A minibinder against the cell wall assembly regulator SMI1

A histidine, followed directly by two aspartates, stood in a loop of the cell wall assembly regulator SMI1 from Pseudomonadota. Its ring offered both a flat face and hydrogen-bonding edges, within a largely acidic site that also included a helix bearing nonpolar side chains.

The target sequence was: MKQQWERLEAWLKANNPALLADLNPPATDAEIRELEQKLGVTLPADYVACLKVHNGQKGGSDWLFSGSEFLSSRRILDEWAIWKDLLDGGDFDGAAAESGAGIQPVWWSPKWIPFTYNGAGDHLCLDLDPATGGRSGQVITLWHDDGARKKKADSFAQWFAEFVDKTV

The 85-residue starting binder was: REFERAYLRIYARMFREYVEYFLEGGDRGDIEEFREELIRRFFEEMNRLLPGDGDEPFFSEDNRPYRRLRARIEASFDRFEERYQ

The predicted pose of the binder on its target:
């Protein structure tokens, strides 16, 4: 995790210093515990290691993840709460998911933890309750206007390494 | 935050109405007319949330934001219909 961040920060310093300055300080242990408690999950260790380098971004510059926001702990809770409220209000009743292998066949799950935001209501999520053949902590797509749920990586660390490789 | 929550709720309700109507098995012409009515109501609700510029609504058939979002909605309905078939 630290090695990938060193590569990314060097690239940002050279190519987009405003975005580098937009990154938050490291998440504290208390912020991580509060996040886990409010979500009702234990976050994967590789993702926690990422937040302990930077707790998302402020949001005042370009968005880090190829035009998607790198969500802070507070922003994760805000986005998750919106989807939770919609689920609890019955707004997904009758919605048909087209989930890929290893992903629960539901429109949304409280065990899908958003870590990006594209500005249009969509996310990449950490899937902490996969279906048979999936991996806990796998990265999946979440669209508000499409039932497709696709695996992008087996872990956050794999996803992040691929992102850094494509960016630098 | 408040806008995103409202947008997602309005979208989810529109899509659910569409799915329920489609599954009831109306003829093809009725489904297409109902899609147009749903899209019209969606933009009316969205325009209540987003103040325009003076007398002009934020979304109008003449502007790029409307055309882009309408195209996403139509694609969403089309993907559902293809999957159901």

The binder's first helix lay against I82 and L86 of the target helix and against the histidine, H144. Its third helix presented arginines to the target's E98, D122, D145 and D146. Each variant was made from the baseline, the best design up to that point. Structures and outcomes were computed, not measured, so changes in binding reflect a prediction model's rating of each interface.

The binder change R83→Q, in the third helix, scored below the baseline. Arginine had formed a salt bridge with the target's E98. Glutamine still rested against E98 and made a hydrogen bond to the backbone of the target's A97, but this neutral contact apparently did not make up for the lost charge pair.

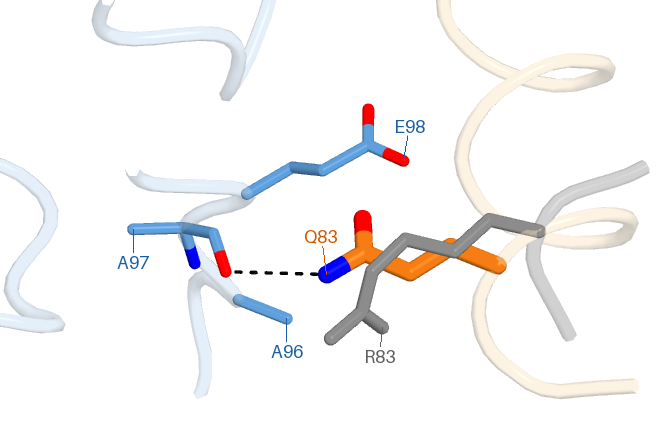
R83→Q near the target's A96, A97 and E98, with the old side chain gray, the new one orange and target residues blue. In every panel, a dashed line is a polar contact in that particular model; the text counts only contacts that most of the models share.

With R72→M, in the same helix, the binder scored about level with the baseline, which was kept. Methionine gave up salt bridges to the target's D122 and D145 and lay against H144 and D145 instead. Elsewhere, binder R1 paired with target D78, and binder L8 reached target G121. These gains may have offset the loss.

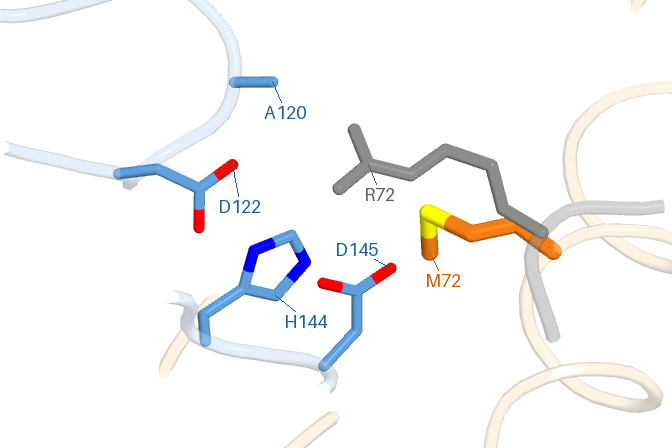
R72→M beside the target's A120, D122, H144 and D145.

Y11→P, in the binder's first helix, scored far below the baseline. Tyrosine had leaned on the target's H144 and D145, whereas the proline variant could not be placed reliably. Proline has little reach and lacks the amide hydrogen that a helix needs, so it probably both removed the contact and distorted the helix.

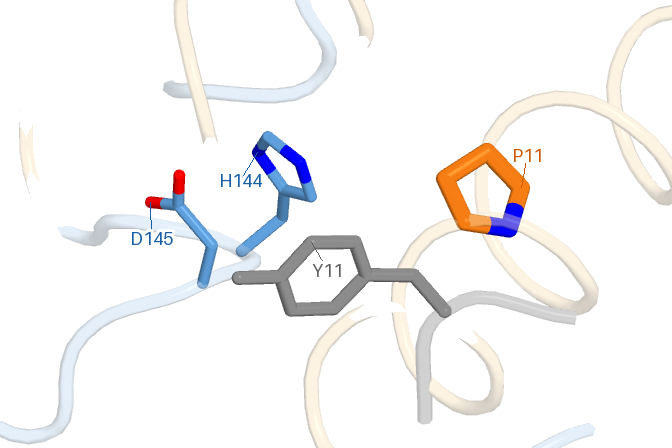
Y11→P with the target's H144 and D145.

The variant with E4→N, near the start of that helix, also fell far below the baseline. Glutamate had touched the target's I82 and Y117, while lying close to the like charge of E79. Asparagine removed that charge, yet the predicted binding mode became uncertain. Its shorter side chain may have covered the nonpolar surface less well.

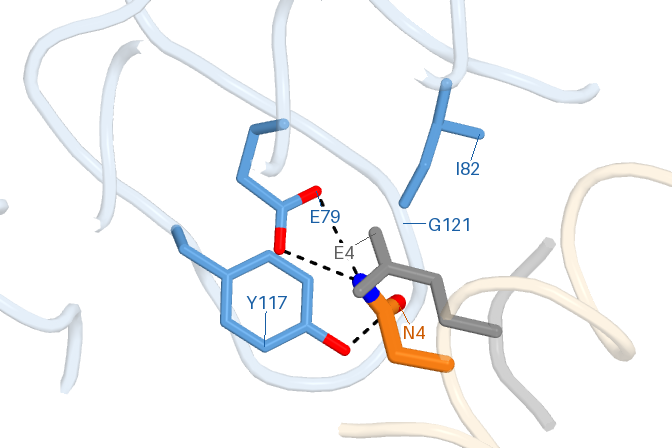
E4→N among the target's E79, I82, Y117 and G121.

R79→Y, in the binder's third helix, scored well below the baseline, a large drop. Arginine had made a salt bridge with the target's D146 and a hydrogen bond to the backbone of D145. With tyrosine, no dependable arrangement emerged. A stiff, neutral ring was presumably a poor substitute for a flexible cation beside this acidic loop.

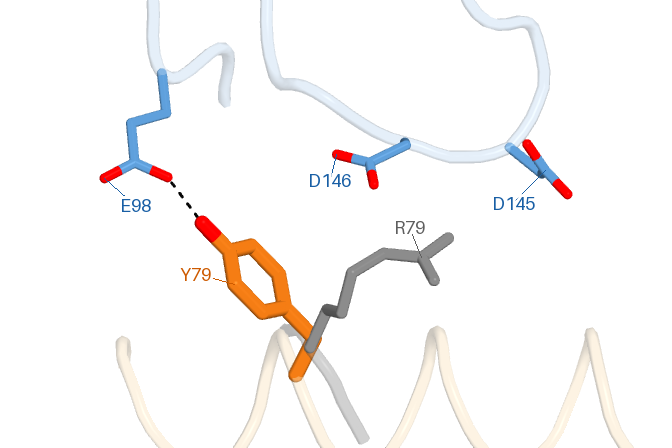
R79→Y near the target's E98, D145 and D146.

Back in the first helix, Y7→M left the binder scoring far below the baseline. Tyrosine had both rested on the target's H144 and hydrogen-bonded to it. Methionine has neither a ring nor a hydroxyl, which may explain why its position on the target remained unresolved.

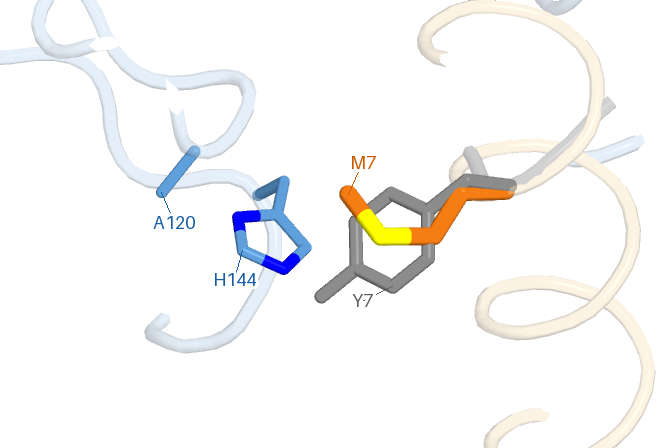
Y7→M, laid onto the earlier design's pose, with the target's A120 and H144.

For the binder change R13→L, further along that helix, the score was far below the baseline. Arginine had paired with the target's D91, an interaction that leucine cannot make, and the model could no longer dock the binder with confidence. The lost salt bridge alone did not clearly account for so large a drop.

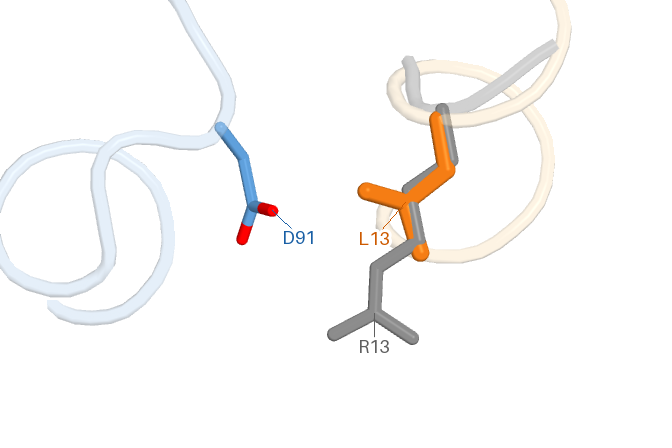
R13→L and the target's D91.

The binder carrying Y7→L scored far below the baseline and had no trustworthy placement. Like methionine, leucine offered nonpolar bulk but no hydrogen bond to the target's H144. Together these variants suggested that the histidine preferred a polar aromatic partner, although they did not separate the value of the ring from that of the hydroxyl.

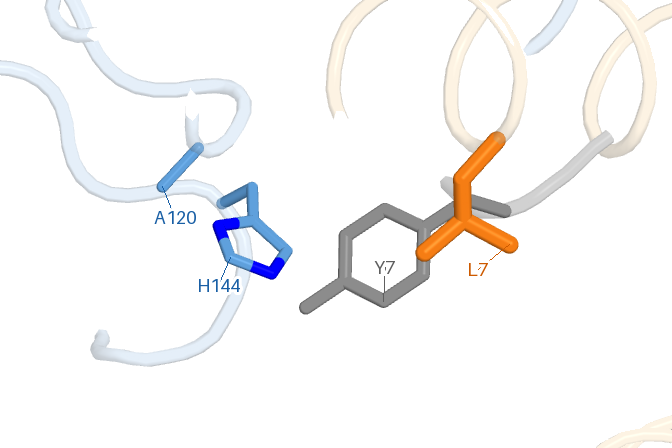
Y7→L beside the target's A120 and H144.

E4→R put the binder far below the baseline in score. Reversing the charge next to the target's E79 could in principle have turned repulsion into attraction, and arginine was long enough to reach I82. Nevertheless, the modelled complex was unreliable, and the old contacts did not explain why.

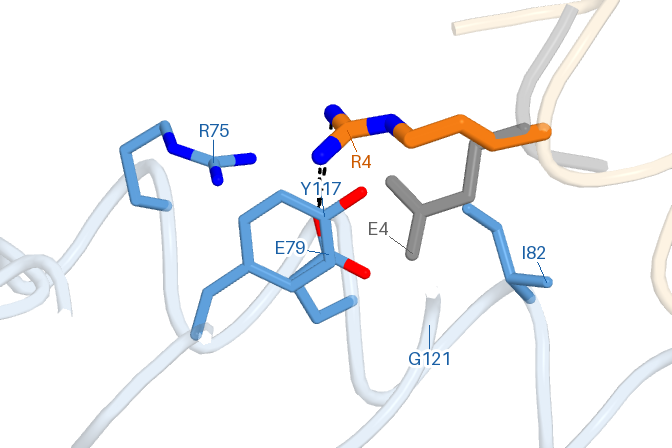
E4→R among the target's R75, E79, I82, Y117 and G121.

The change L8→F, in the binder's first helix, scored far below the baseline. Leucine had nestled between the target's L86 and H144, but phenylalanine yielded no convincing fit. The space between the target's helix and loop was probably too tight for a broad, rigid ring.

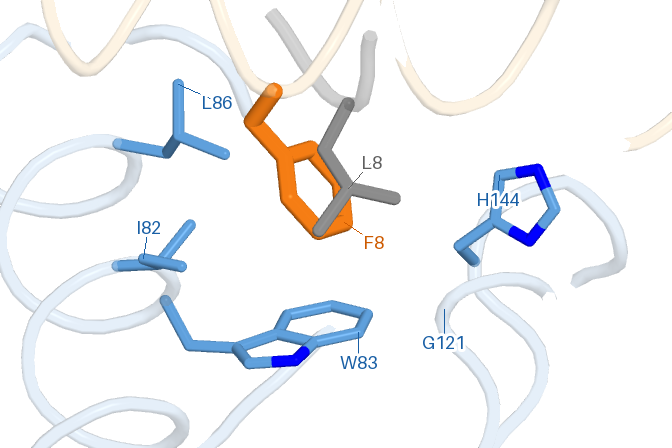
L8→F with the target's I82, W83, L86, G121 and H144.

L8→Y likewise scored far below the baseline, with the binder's placement again in doubt. Tyrosine brought a similar ring, extended by a hydroxyl, to leucine's place against the target's L86 and H144. The result was consistent with a limit on size or shape.

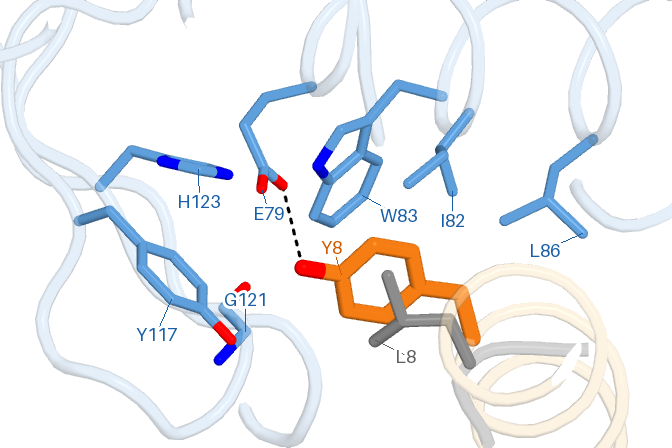
L8→Y among the target's I82, W83, L86, Y117 and G121.

The binder change Y11→R scored far above the baseline and became the new baseline. Arginine preserved tyrosine's contact with the target's H144 and D145 and added a salt bridge to D145. Unlike proline, it suits a helix, and its long stem and charged tip probably matched this histidine and aspartate especially well.

The rest of the helix shifted its contacts too. Binder R5, L8 and A12 gained contact with target L86, W83 and F92, respectively. Binder E4 left target Y117, binder R16 lost its hydrogen bond to the backbone of target G90, and binder R13 parted from target D91. That salt bridge was thus dispensable, at least in this background.

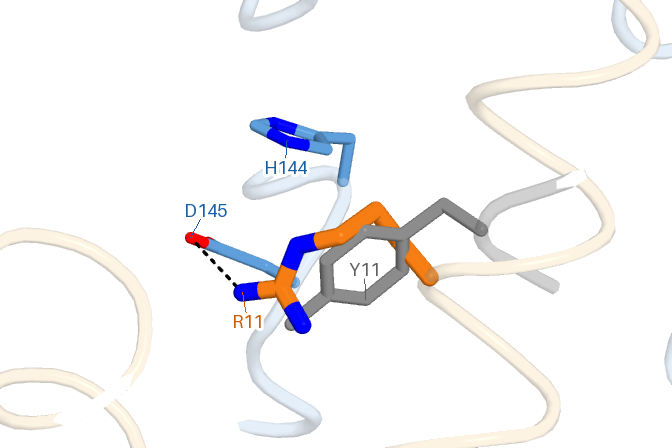
Y11→R beside the target's H144 and D145.

F15→Y, one helical turn further along the binder, scored above the baseline and was carried forward with R11. Phenylalanine had lain against the target's A96, W107, D145 and D146. Tyrosine kept these contacts except A96, reached G147, and formed hydrogen bonds to the target's E98 and the G147 backbone. The added hydroxyl evidently found polar partners while the ring stayed seated.

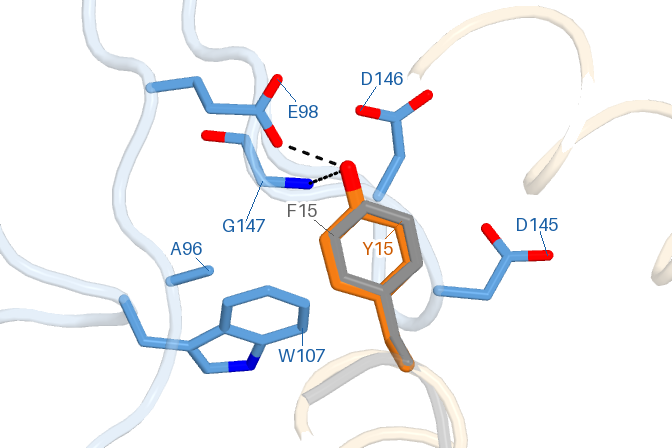
F15→Y among the target's A96, E98, W107, D145, D146 and G147.

With Y15→S, the binder scored far below this baseline. Serine only grazed the target's D145, losing the ring's contacts and the hydrogen bonds. Binder A12 and V19 also came away from target W107 and A96, although binder R16 gained a hydrogen bond to the backbone of target D91. A hydroxyl seemed useful here only with a ring to fill the space and carry it to its partners.

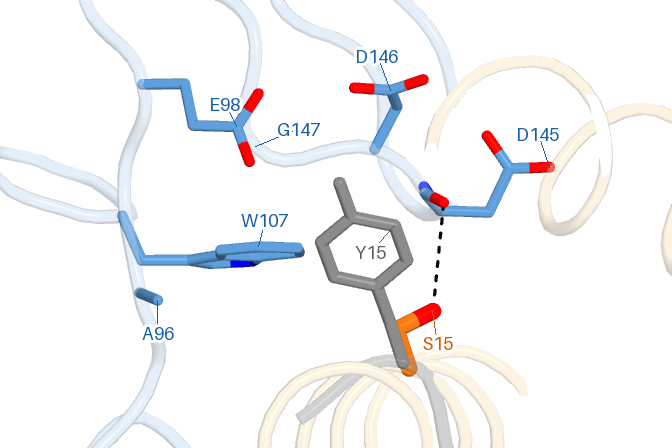
Y15→S with the target's A96, E98, W107, D145, D146 and G147.

D53→L, in a binder loop, scored about the same as the baseline and was not retained. Neither aspartate nor leucine made lasting contact with the target, which was probably why exchanging a charge for a nonpolar group mattered so little.

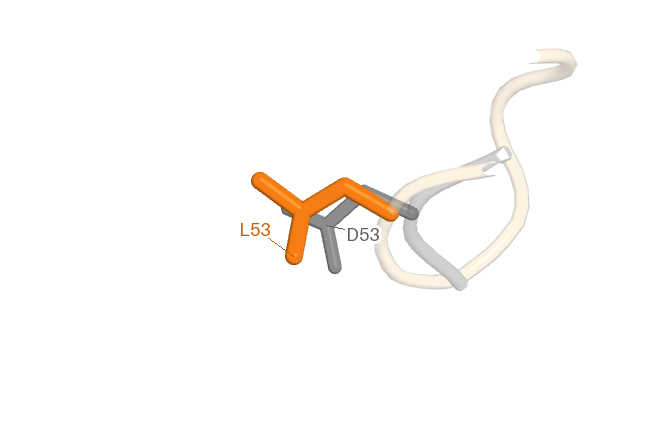
D53→L, with no target residue close enough to be drawn.

E4→R, now made in the binder containing R11 and Y15, scored on a par with the baseline, so glutamate stayed. Arginine formed a salt bridge with the target's E79 and touched Y117 in place of I82, while binder Y15 gained contact with target A96 and E98. The change that had been so costly earlier was tolerated, perhaps because the interface was now better anchored elsewhere. Even so, the new charge pair brought no clear predicted benefit.

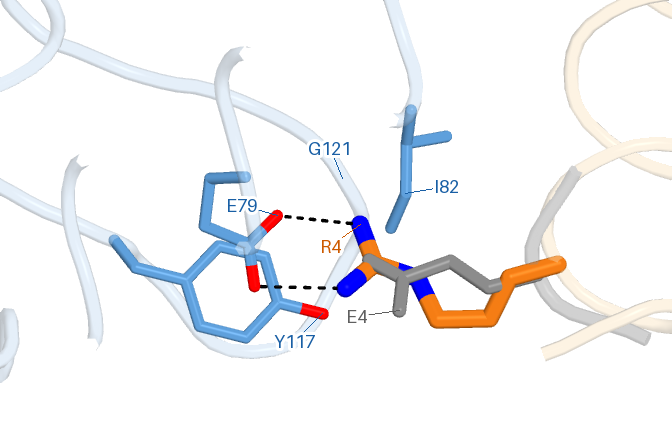
E4→R near the target's E79, I82, Y117 and G121.

In the same background, L8→F scored far below the baseline. The binder's leucine now sat among the target's W83, L86 and H144, and phenylalanine again left the docking uncertain. The improvements elsewhere had apparently made no room for a ring.

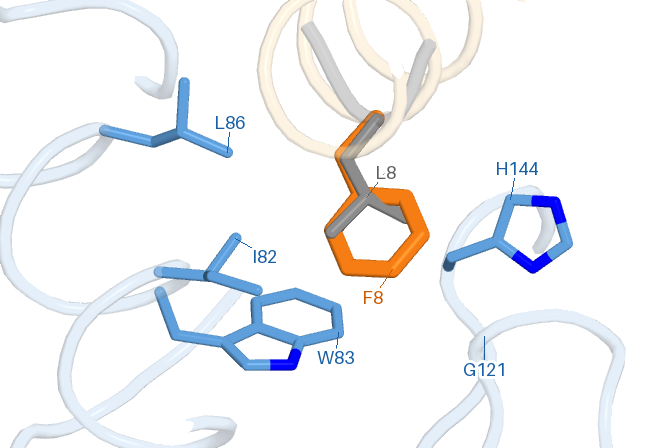
L8→F among the target's I82, W83, L86, G121 and H144.

The change R5→N, in the binder's first helix, produced a score far below the baseline, with no credible bound arrangement. Arginine had lain across the target's I82 and L86 and, in this baseline, made no salt bridge. Its long hydrocarbon stem was probably the useful part, and asparagine is shorter, polar and less suited to a helix.

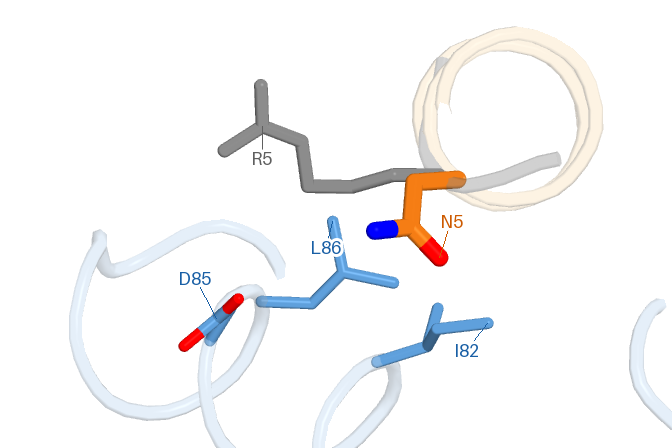
R5→N, laid onto the earlier design's pose, with the target's I82, D85 and L86.

The best design combined Y11→R and F15→Y. It scored far above the starting binder, and its interface was predicted with confidence.

Its sequence was: REFERAYLRIRARMYREYVEYFLEGGDRGDIEEFREELIRRFFEEMNRLLPGDGDEPFFSEDNRPYRRLRARIEASFDRFEERYQ

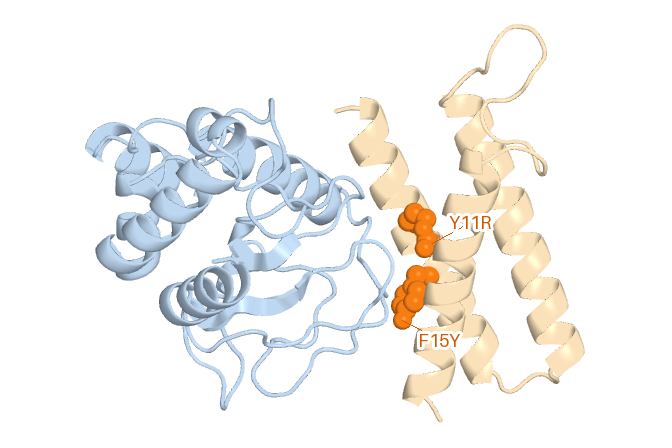
The whole final complex, with the target pale blue, the binder pale orange and the side chains that differ from the start as orange spheres.

Overall, the predictions favored a binder that met the target's H144–G147 loop with both close contact and polar partners. In the first helix, this meant tyrosine at position 7 for H144, arginine at 11 for H144 and D145, and tyrosine at 15, lying on W107 and hydrogen-bonding to E98 and the G147 backbone. Against the target helix, they favored leucine at binder position 8, beside W83 and L86, and a long side chain at 5 across I82 and L86. In the binder's third helix, arginines at 79 and 83 suited the target's D146 and E98.

The predictions disfavored aromatic rings at binder position 8, proline at 11, short polar residues at 4, 5 and 15, and nonpolar replacements at 7. Leucine at 13 was also costly in the starting design, for unclear reasons. Positive charge was not rewarded everywhere on this acidic target: methionine served about as well as arginine at binder position 72, and arginine at 4 was at best neutral. The favored changes added a charge pair or hydrogen bond while largely preserving the fit already there.